# Fitting a nanobody to a PemK/MazF toxin

The starting design is a 112-residue nanobody set against a PemK/MazF family toxin from a type II toxin-antitoxin system of Alphaproteobacteria.

Starting nanobody: EVQLVESGGGLVQAGGSLRLSCVASGIDLSDEVLAWYRQPPGNERDWVATIFKDKYVYADSVKGRFTVSRDNAKNTLYLQMNSLEPEDTATYYCWDIDDDIWGQGTLVTVSS

Target: MPTFEVGQIVSVPFPYVEVTTTRRRPALVVSQGLGDNNALVWVLMITSSDNRAWPGDVIIPEKSAVTGLRSSSVVRTAKIATVEASAVRAIGKLEPDTMTTVRDALRTALWL

In silico complex, binder last:
């Protein structure tokens, strides 16, 4: 069964994988296990706040107990990906207030 | 060339304490994002805690009982485990998140 929870910050394989890659990226878990045998999960990519801001970006406050991120970061709510649940490795978790902001952004984007 | 070696595992009674060590070679741990994971017998690896500089985050299941620390002079990461329960029985691994390098693990068995 999945070893992750909604709201966890995780390390995931880089989306462009020809073979097993050593590059991994931070992401935010936004779903439970999905699909056959709960083998899939949806994540939002996390990127440095030094990059150009996109509409819908959610700032991760520096004071939060988020680790695994070397610099100020944003949850890029426009960059949703499906990944194998077995490839997800937890490295931290998002504070509830920030997670609420992410949830609201997803509701808007998905017309829910 | 880069290696992480865990040690300090063993058999301990419920309610007891144990300190694990993770010694690094070929890499300087002082500016790395590091984590402890554990794999209970017959189960998948579970996240325990992450450390980056002076920031620490713990899985809910160990918060208040486990403490992560680092000794930069010895290039060593520690996991202090107090109030151990049979459910803490697992092989414990340290993980260098940035380099995606794992140790070989050290077994902790907690008897009732």
């Amino acid at each position: 069964m999945p070893t992750f929870e909604v709201g966890q910050i995780v390390s995931v394989p880089f989306p462009y994988v020809e073979v097993t890659t050593t590059r991994r990226r931070p992401a935010l878990v936004v779903s439970q296990g999905l699909g056959d045998n709960n083998a899939l999960v949806w994540v939002l990519m996390i990127t440095s706040s030094d990059n150009r801001a996109w509409p819908g970006d959610v700032i991760i406050p520096e004071k939060s107990a988020v680790t695994g991120l070397r610099s100020s970061s944003v949850v890029r709510t426009a960059k949703i990906a499906t990944v194998e649940a077995s490839a997800v490795r937890a490295i931290g978790k998002l504070e509830p207030d920030t997670m609420t902001t992410v949830r609201d952004a997803l509701r808007t984007a998905l017309w829910l | 060339e880069v290696q992480l070696v865990e040690s300090g595992g063993g058999l301990v009674q419920a309610g007891g304490s144990l300190r694990l060590s993770c010694v690094a070679s070929g890499i300087d741990l002082s500016d790395e994002v590091l984590a402890w994971y554990r794999q209970p017998p017959g189960n998948e690896r579970d996240w325990v805690a992450t450390i980056f500089k002076d920031k620490y985050v713990y899985a809910d299941s160990v918060k208040g009982r486990f403490t992560v620390s680092r000794d930069n002079a010895k290039n060593t990461l520690y996991l202090q485990m107090n109030s151990l329960e049979p459910e803490d029985t697992a092989t414990y691994y340290c993980w260098d998140i940035d380099d995606d390098i794992w140790g070989q693990g050290t077994l902790v068995t907690v008897s009732s």

Binder framework residues Y37 and W47, with T50 from CDR2 and W95 and I97 from CDR3, cover the target strand from R89 to G92. Binder V33 rests on target G68 in a nearby loop, while binder D31, F52 and D98 gather around target R70.

All structures and outcomes here are computed predictions, untested by experiment. Numbering is sequential along each chain and follows no antibody scheme. Each step alters the best design so far, and residues are the binder's unless marked as the target's.

## Around target G68 and I91

Problem: V33 touches target G68, while K53 and D99 have no lasting partners. What do V33->L, K53->R and D99->T do?

Solution: Predicted affinity rises, and all three swaps are carried forward. L33 still meets target G68, and R53 and T99 remain unengaged. Leucine may fill the space beside glycine better, but the contacts do not settle the cause.

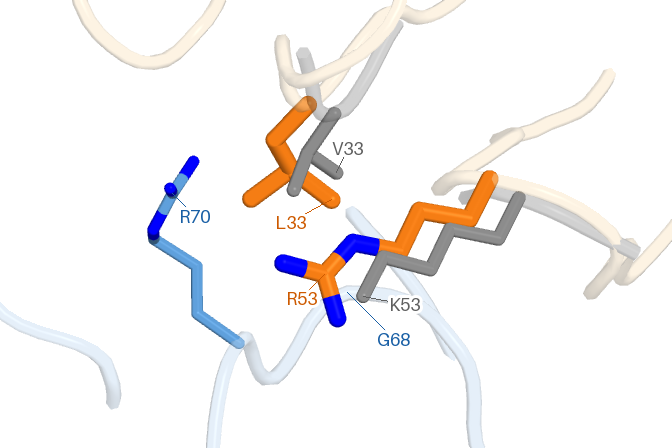
V33->L and K53->R near target G68 and R70, with old side chains gray, new ones orange and target residues blue. The close-ups each come from a single predicted structure, whose polar contacts are dashed; only those that persist from model to model count as bonds in the text.

Problem: L33 lies on target G68, and I97 on target I91. What follows from L33->V with I97->L?

Solution: The pair is predicted to be harmless but brings no gain, so it is dropped. V33 keeps target G68, and L97 touches target S11 and I91. D31 loses its salt bridge to target R70, perhaps offset by new contacts with target T3 and R24.

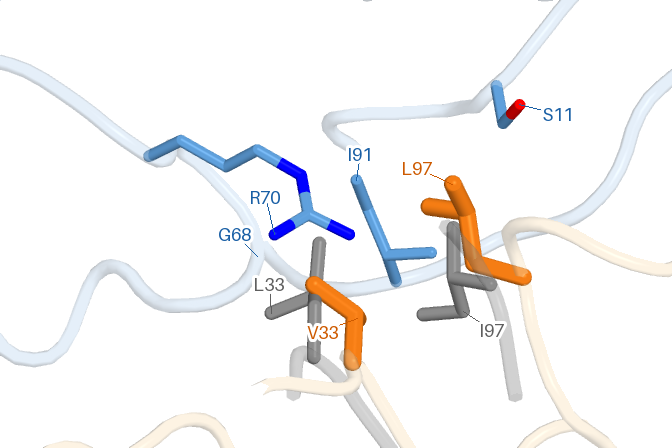
I97->L and L33->V with target S11, G68, R70 and I91.

Problem: T50 hydrogen-bonds to the backbone of target I91, and Y58 grazes target K93. How do T50->I and Y58->D fare?

Solution: Predicted affinity falls sharply, and the binder cannot be placed reliably. Isoleucine lacks threonine's hydroxyl, so a lost hydrogen bond is one plausible cause.

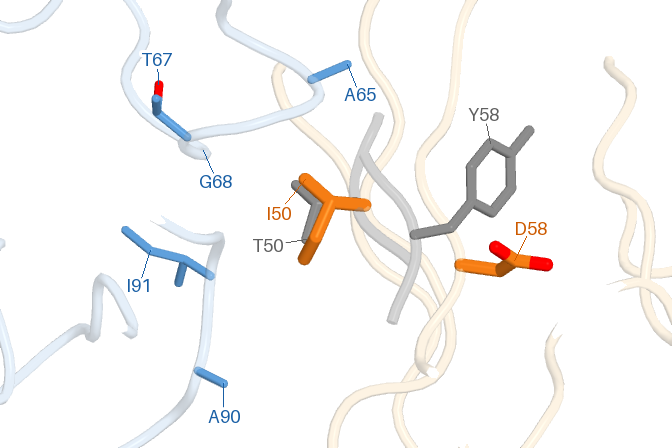
T50->I and Y58->D near target T67, A90 and I91.

Problem: L33 contacts target G68, K55 has no stable partner, and V57 rests on target G92 and K93. What about L33->E, K55->Q and V57->I?

Solution: This is a large predicted loss, with no dependable arrangement to inspect. Burying a charge where leucine sat may be costly.

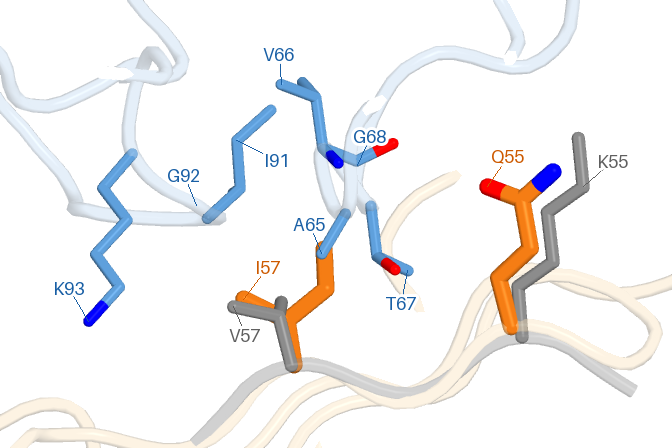
V57->I and K55->Q, laid onto the earlier design's pose, near target V66, G92 and K93.

Problem: T50 bonds to the backbone of target I91, I97 leans on that same residue, and Y56 is unengaged. What comes of T50->V, Y56->T and I97->M?

Solution: The variant badly underperforms in silico, and its position is uncertain. Valine has threonine's shape without its hydroxyl, which again suggests the hydrogen bond matters, though the other swaps may contribute.

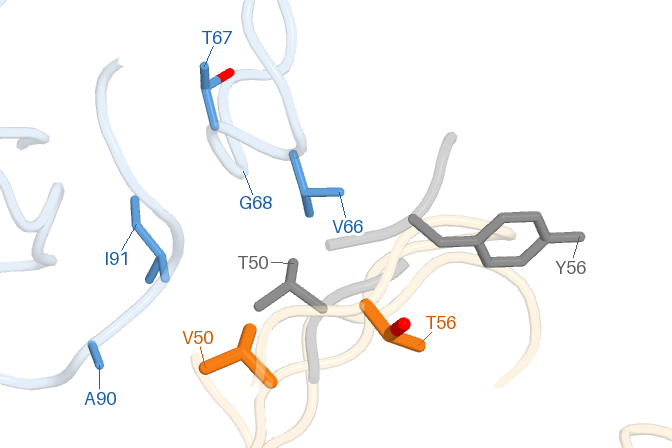
T50->V and Y56->T near target V66, T67 and I91.

## Target R70 and its surroundings

Problem: L33 sits against target G68, and Y56 holds no steady contact. How does the target receive two acids, L33->E and Y56->D?

Solution: Predicted affinity falls steeply. E33 forms a salt bridge with target R70, but D31 loses its own. The binder seems to give up a nonpolar contact merely to exchange one bridge for another.

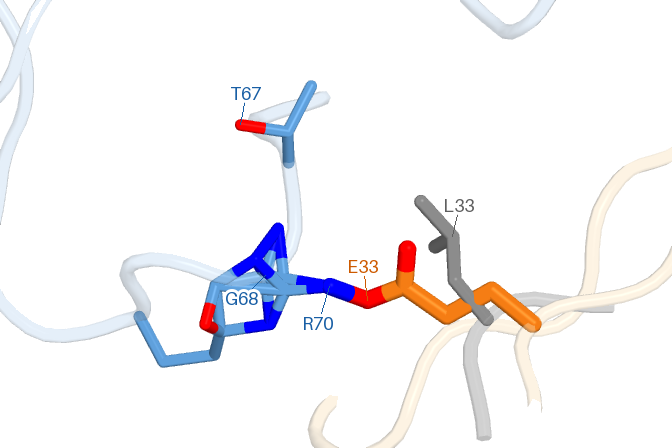
L33->E beside target T67, G68 and R70.

Problem: D31 holds target R70 by a salt bridge and a backbone hydrogen bond, F52 lies against that arginine, and T50 bonds to target I91. What happens with D31->S, T50->A and F52->Q?

Solution: The set is predicted to be very harmful, and no clear complex emerges. Removing a charge, a hydroxyl and a ring probably weakens the hold on both loop and strand.

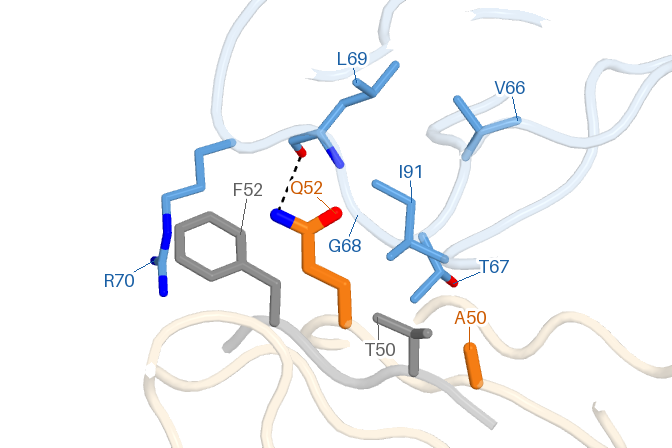
F52->Q and T50->A with target V66 to R70 and I91.

Problem: I97 touches target I91, and D98 makes a salt bridge with target R70. Where do I97->V and D98->L lead?

Solution: They bring a predicted gain, and both are kept. V97 retains target I91, while L98 forms a backbone-to-backbone hydrogen bond with target R24. L33, F52 and K55 gain contacts with target T67, L69 and E62, respectively. Because the new bond uses no side chain, the benefit may come from the binder settling differently.

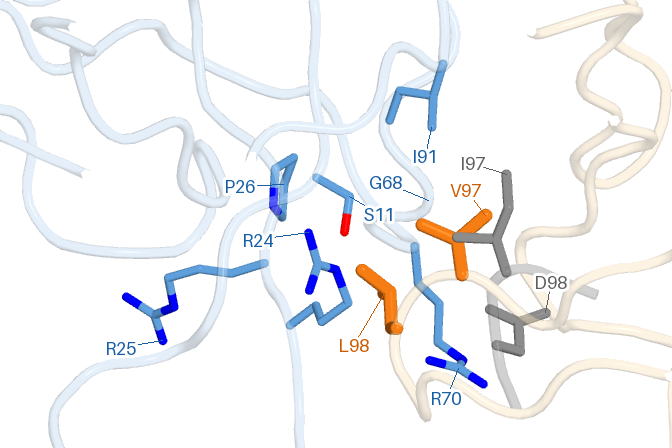
D98->L and I97->V with target R24, R70 and I91.

## Beside target V66 and T67

Problem: L33 now covers target T67 and G68, while Y56 brushes target V66 and V57 presses on it. What do L33->I, Y56->L and V57->I bring?

Solution: A large predicted loss follows. I33 touches target V66 and G68, I57 keeps target V66, and L56 has no steady partner. K55 loses a salt bridge to target E62, so the altered shapes may displace CDR2.

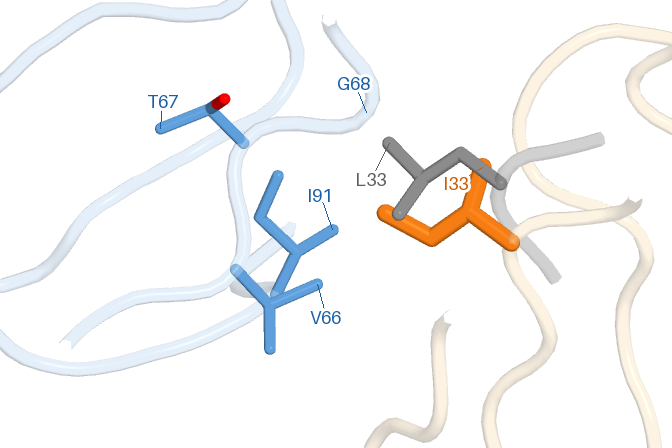
L33->I with target V66, T67, G68 and I91.

Problem: With L33 on target T67 and G68 and V57 on target V66, what is the effect of L33->V and V57->L?

Solution: Predicted affinity falls a long way. V33 only skims the loop, L57 spreads across target S64, V66 and G92, and R53 stops resting on target R70. Valine at 33 is tolerated earlier alongside I97->L, so the cause may be L57 or the changed surroundings.

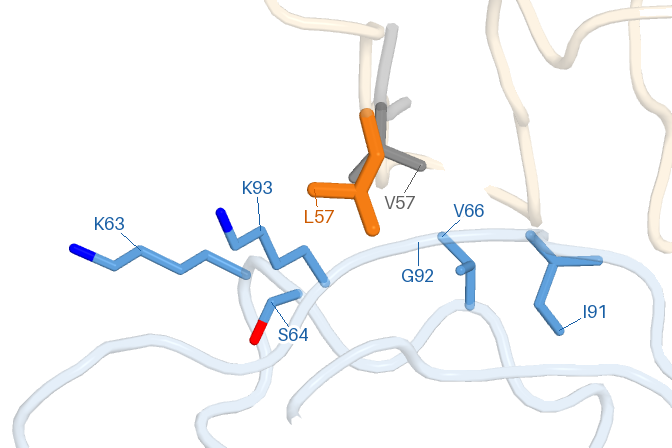
V57->L among target S64, V66 and G92.

## CDR3 and target R24

Problem: L33 covers target T67 and G68, R53 lies along target R70 and bonds to its backbone, and L98 bonds to target R24. How do L33->Y, R53->Y and L98->V perform?

Solution: They underperform severely in silico, leaving no trustworthy placement. Tyrosine may crowd the loop at 33 or fail to replace arginine's hydrogen bond at 53.

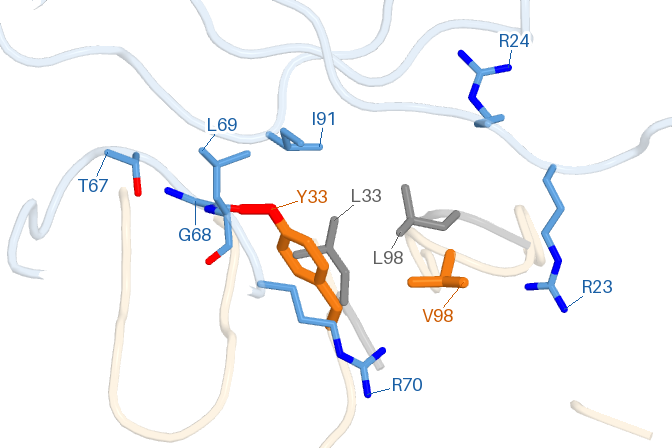
L33->Y and L98->V near target R24, T67 and G68.

Problem: L33 meets target T67 and G68, V97 meets target I91, and D100 meets target R24. What about L33->F, V97->G and D100->E?

Solution: The predicted loss is large, and the binding geometry is unresolved. A ring may be too bulky at 33, while glycine could leave a hollow over target I91.

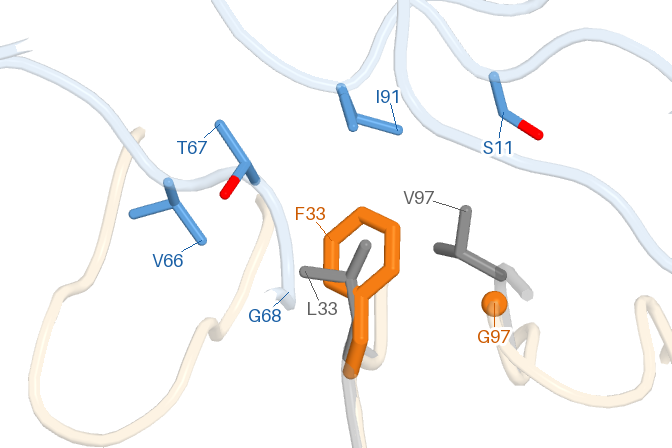
L33->F and V97->G, laid onto the earlier design's pose, near target T67, G68 and I91.

Problem: Y56 grazes target V66, and L98 shares a backbone hydrogen bond with target R24. What do Y56->T and L98->K change?

Solution: Predicted affinity holds about level, and neither swap is kept. T56 has no stable contact, K98 just reaches target T22, and contacts with target S11, V66 and T67 are lost elsewhere. The contacts do not explain why this costs so little.

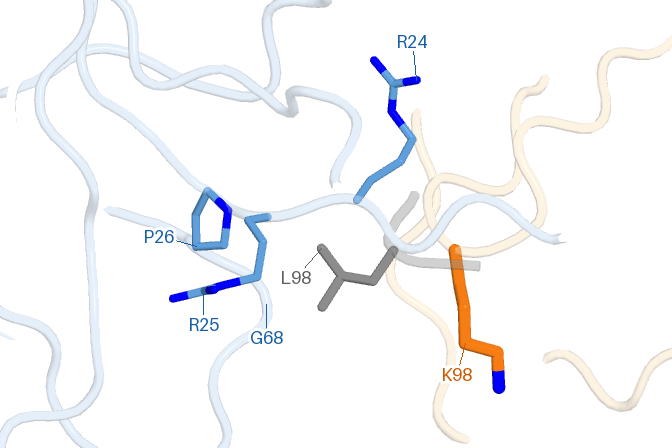
L98->K near target R24, R25, P26 and G68.

## The CDRs around the target's V66 to R70 loop

Problem: I51 brushes target V66, F52 spans target V66 and G68 to R70, and R53 bonds to target R70. What results from I51->F, F52->M and R53->K?

Solution: Together they are predicted to be very harmful. M52 keeps only target R70, F51 and K53 hold nothing steadily, and K55 loses its bridge to target E62. A flat ring at 52 probably covers this loop better than a flexible chain.

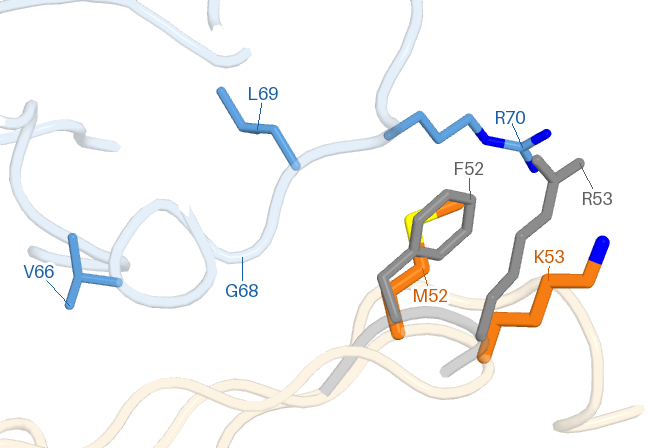
F52->M and R53->K against target V66, G68, L69 and R70.

Problem: R53 engages target R70, while L98 and D100 both meet target R24. How do R53->P, L98->N and D100->S fare?

Solution: Predicted affinity falls heavily, and the complex is poorly defined. Proline cannot donate arginine's hydrogen bond and may bend CDR2, though the CDR3 swaps could also matter.

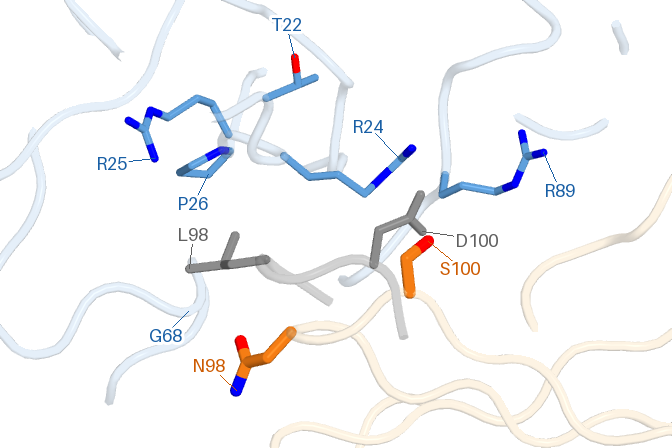
L98->N and D100->S near target T22, R24 and R89.

Problem: D31 forms a salt bridge with target R70, and I51 lightly touches target V66. What happens with D31->Y and I51->M?

Solution: The variant roughly ties in silico, so the best design so far stands. Y31 finds no lasting partner, and M51 still grazes target V66. The bridge appears dispensable, perhaps because water competes for both charges.

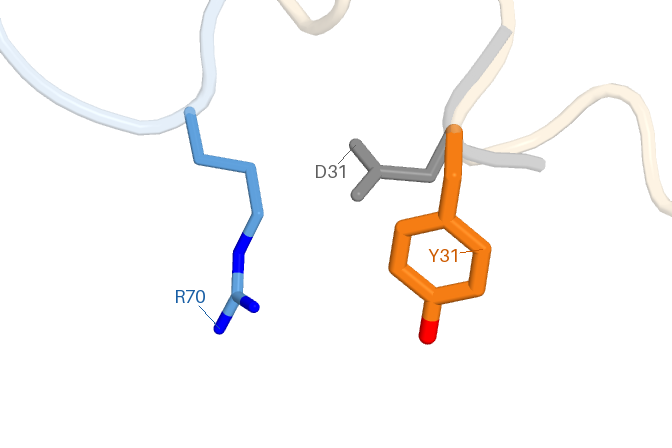
D31->Y beside target R70.

Problem: L33 rests on target T67 and G68, and V97 on target I91. What follows from L33->G and V97->I?

Solution: The result is a large predicted loss. I97 keeps target I91, but G33 loses touch with the loop, and R53 and K55 loosen from target R70 and E62. Leucine may help seat the neighbouring CDR2.

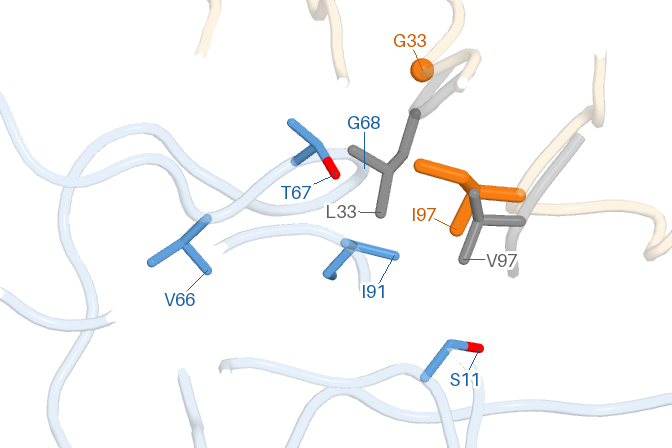
V97->I and L33->G with target T67, G68 and I91.

Problem: R53 lies against target R70 despite their like charges and bonds to its backbone, while D100 touches target R24. What do R53->N and D100->E do?

Solution: The pair greatly underperforms in silico, with no reliable fit. Asparagine may be too short to replace arginine, or glutamate too long for its site.

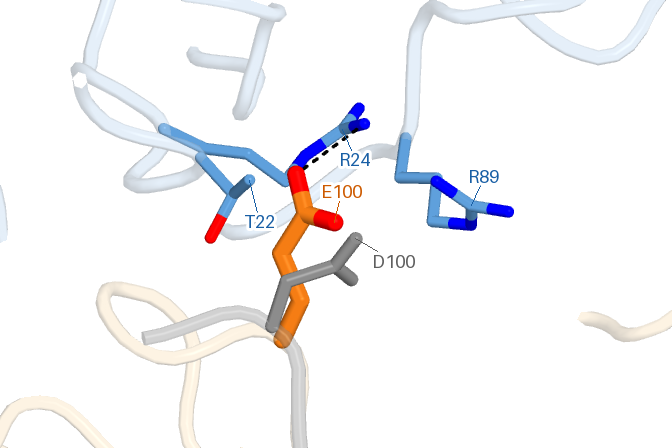
D100->E near target T22, R24 and R89.

Problem: F52 covers target V66 and G68 to R70, and Y56 skims target V66. Where do F52->W and Y56->T lead?

Solution: The variant outperforms the best design so far in silico, and both swaps are kept. W52 covers target V66, G68 and L69, T56 has no steady contact, and L98 gains target G68. The broader ring may suit the loop, although neither swap is tested alone.

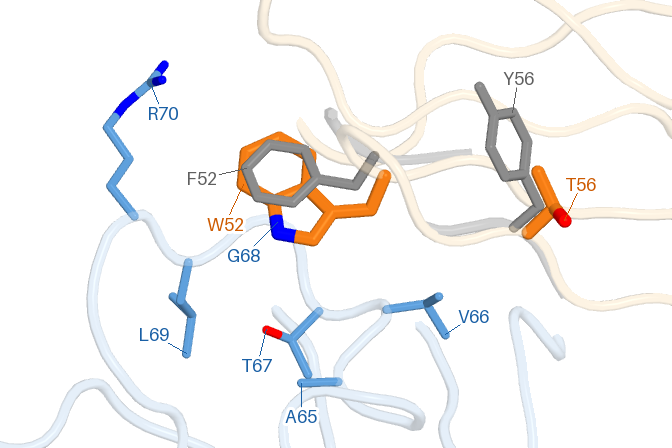
F52->W and Y56->T along target A65 to R70.

## The whole interface

The best design overall carries V33->L, F52->W, K53->R, Y56->T, I97->V, D98->L and D99->T. Its predicted gain over the start is large, and its interface is modelled with confidence.

Final nanobody: EVQLVESGGGLVQAGGSLRLSCVASGIDLSDELLAWYRQPPGNERDWVATIWRDKTVYADSVKGRFTVSRDNAKNTLYLQMNSLEPEDTATYYCWDVLTDIWGQGTLVTVSS

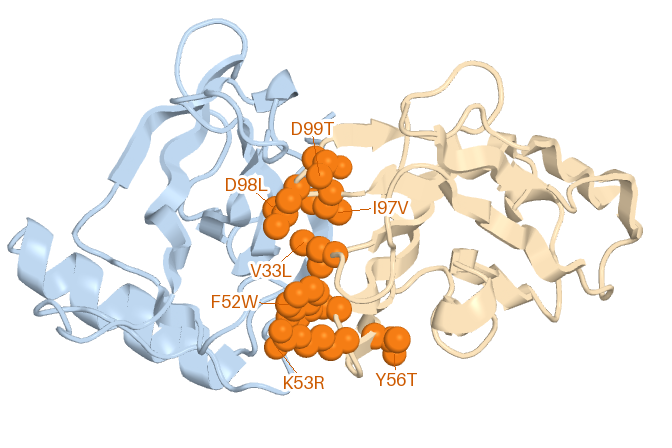
The final complex, with the target pale blue, the binder pale orange and side chains that differ from the start as orange spheres.

Because swaps always come in groups, preferences at single positions are inferences. On the target strand around I91, the predictions favor nonpolar cover from W47, W95 and an aliphatic residue at 97, with the hydroxyls of Y37 and T50 bonding to the target backbone. On the target loop from V66 to R70, they favor leucine at 33, an aromatic ring at 52, arginine at 53 and valine at 57, with K55 pairing with target E62 nearby. In CDR3, L98 bonds through its backbone to target R23 and R24, and D100 lies against both.

Although this target surface is rich in arginine, the predictions favor close fit and backbone hydrogen bonds over acids aimed at target R70. They weigh against an acid, a ring or glycine at 33, against losing the hydroxyl at 50 or the ring at 52, and against replacing R53 or D100.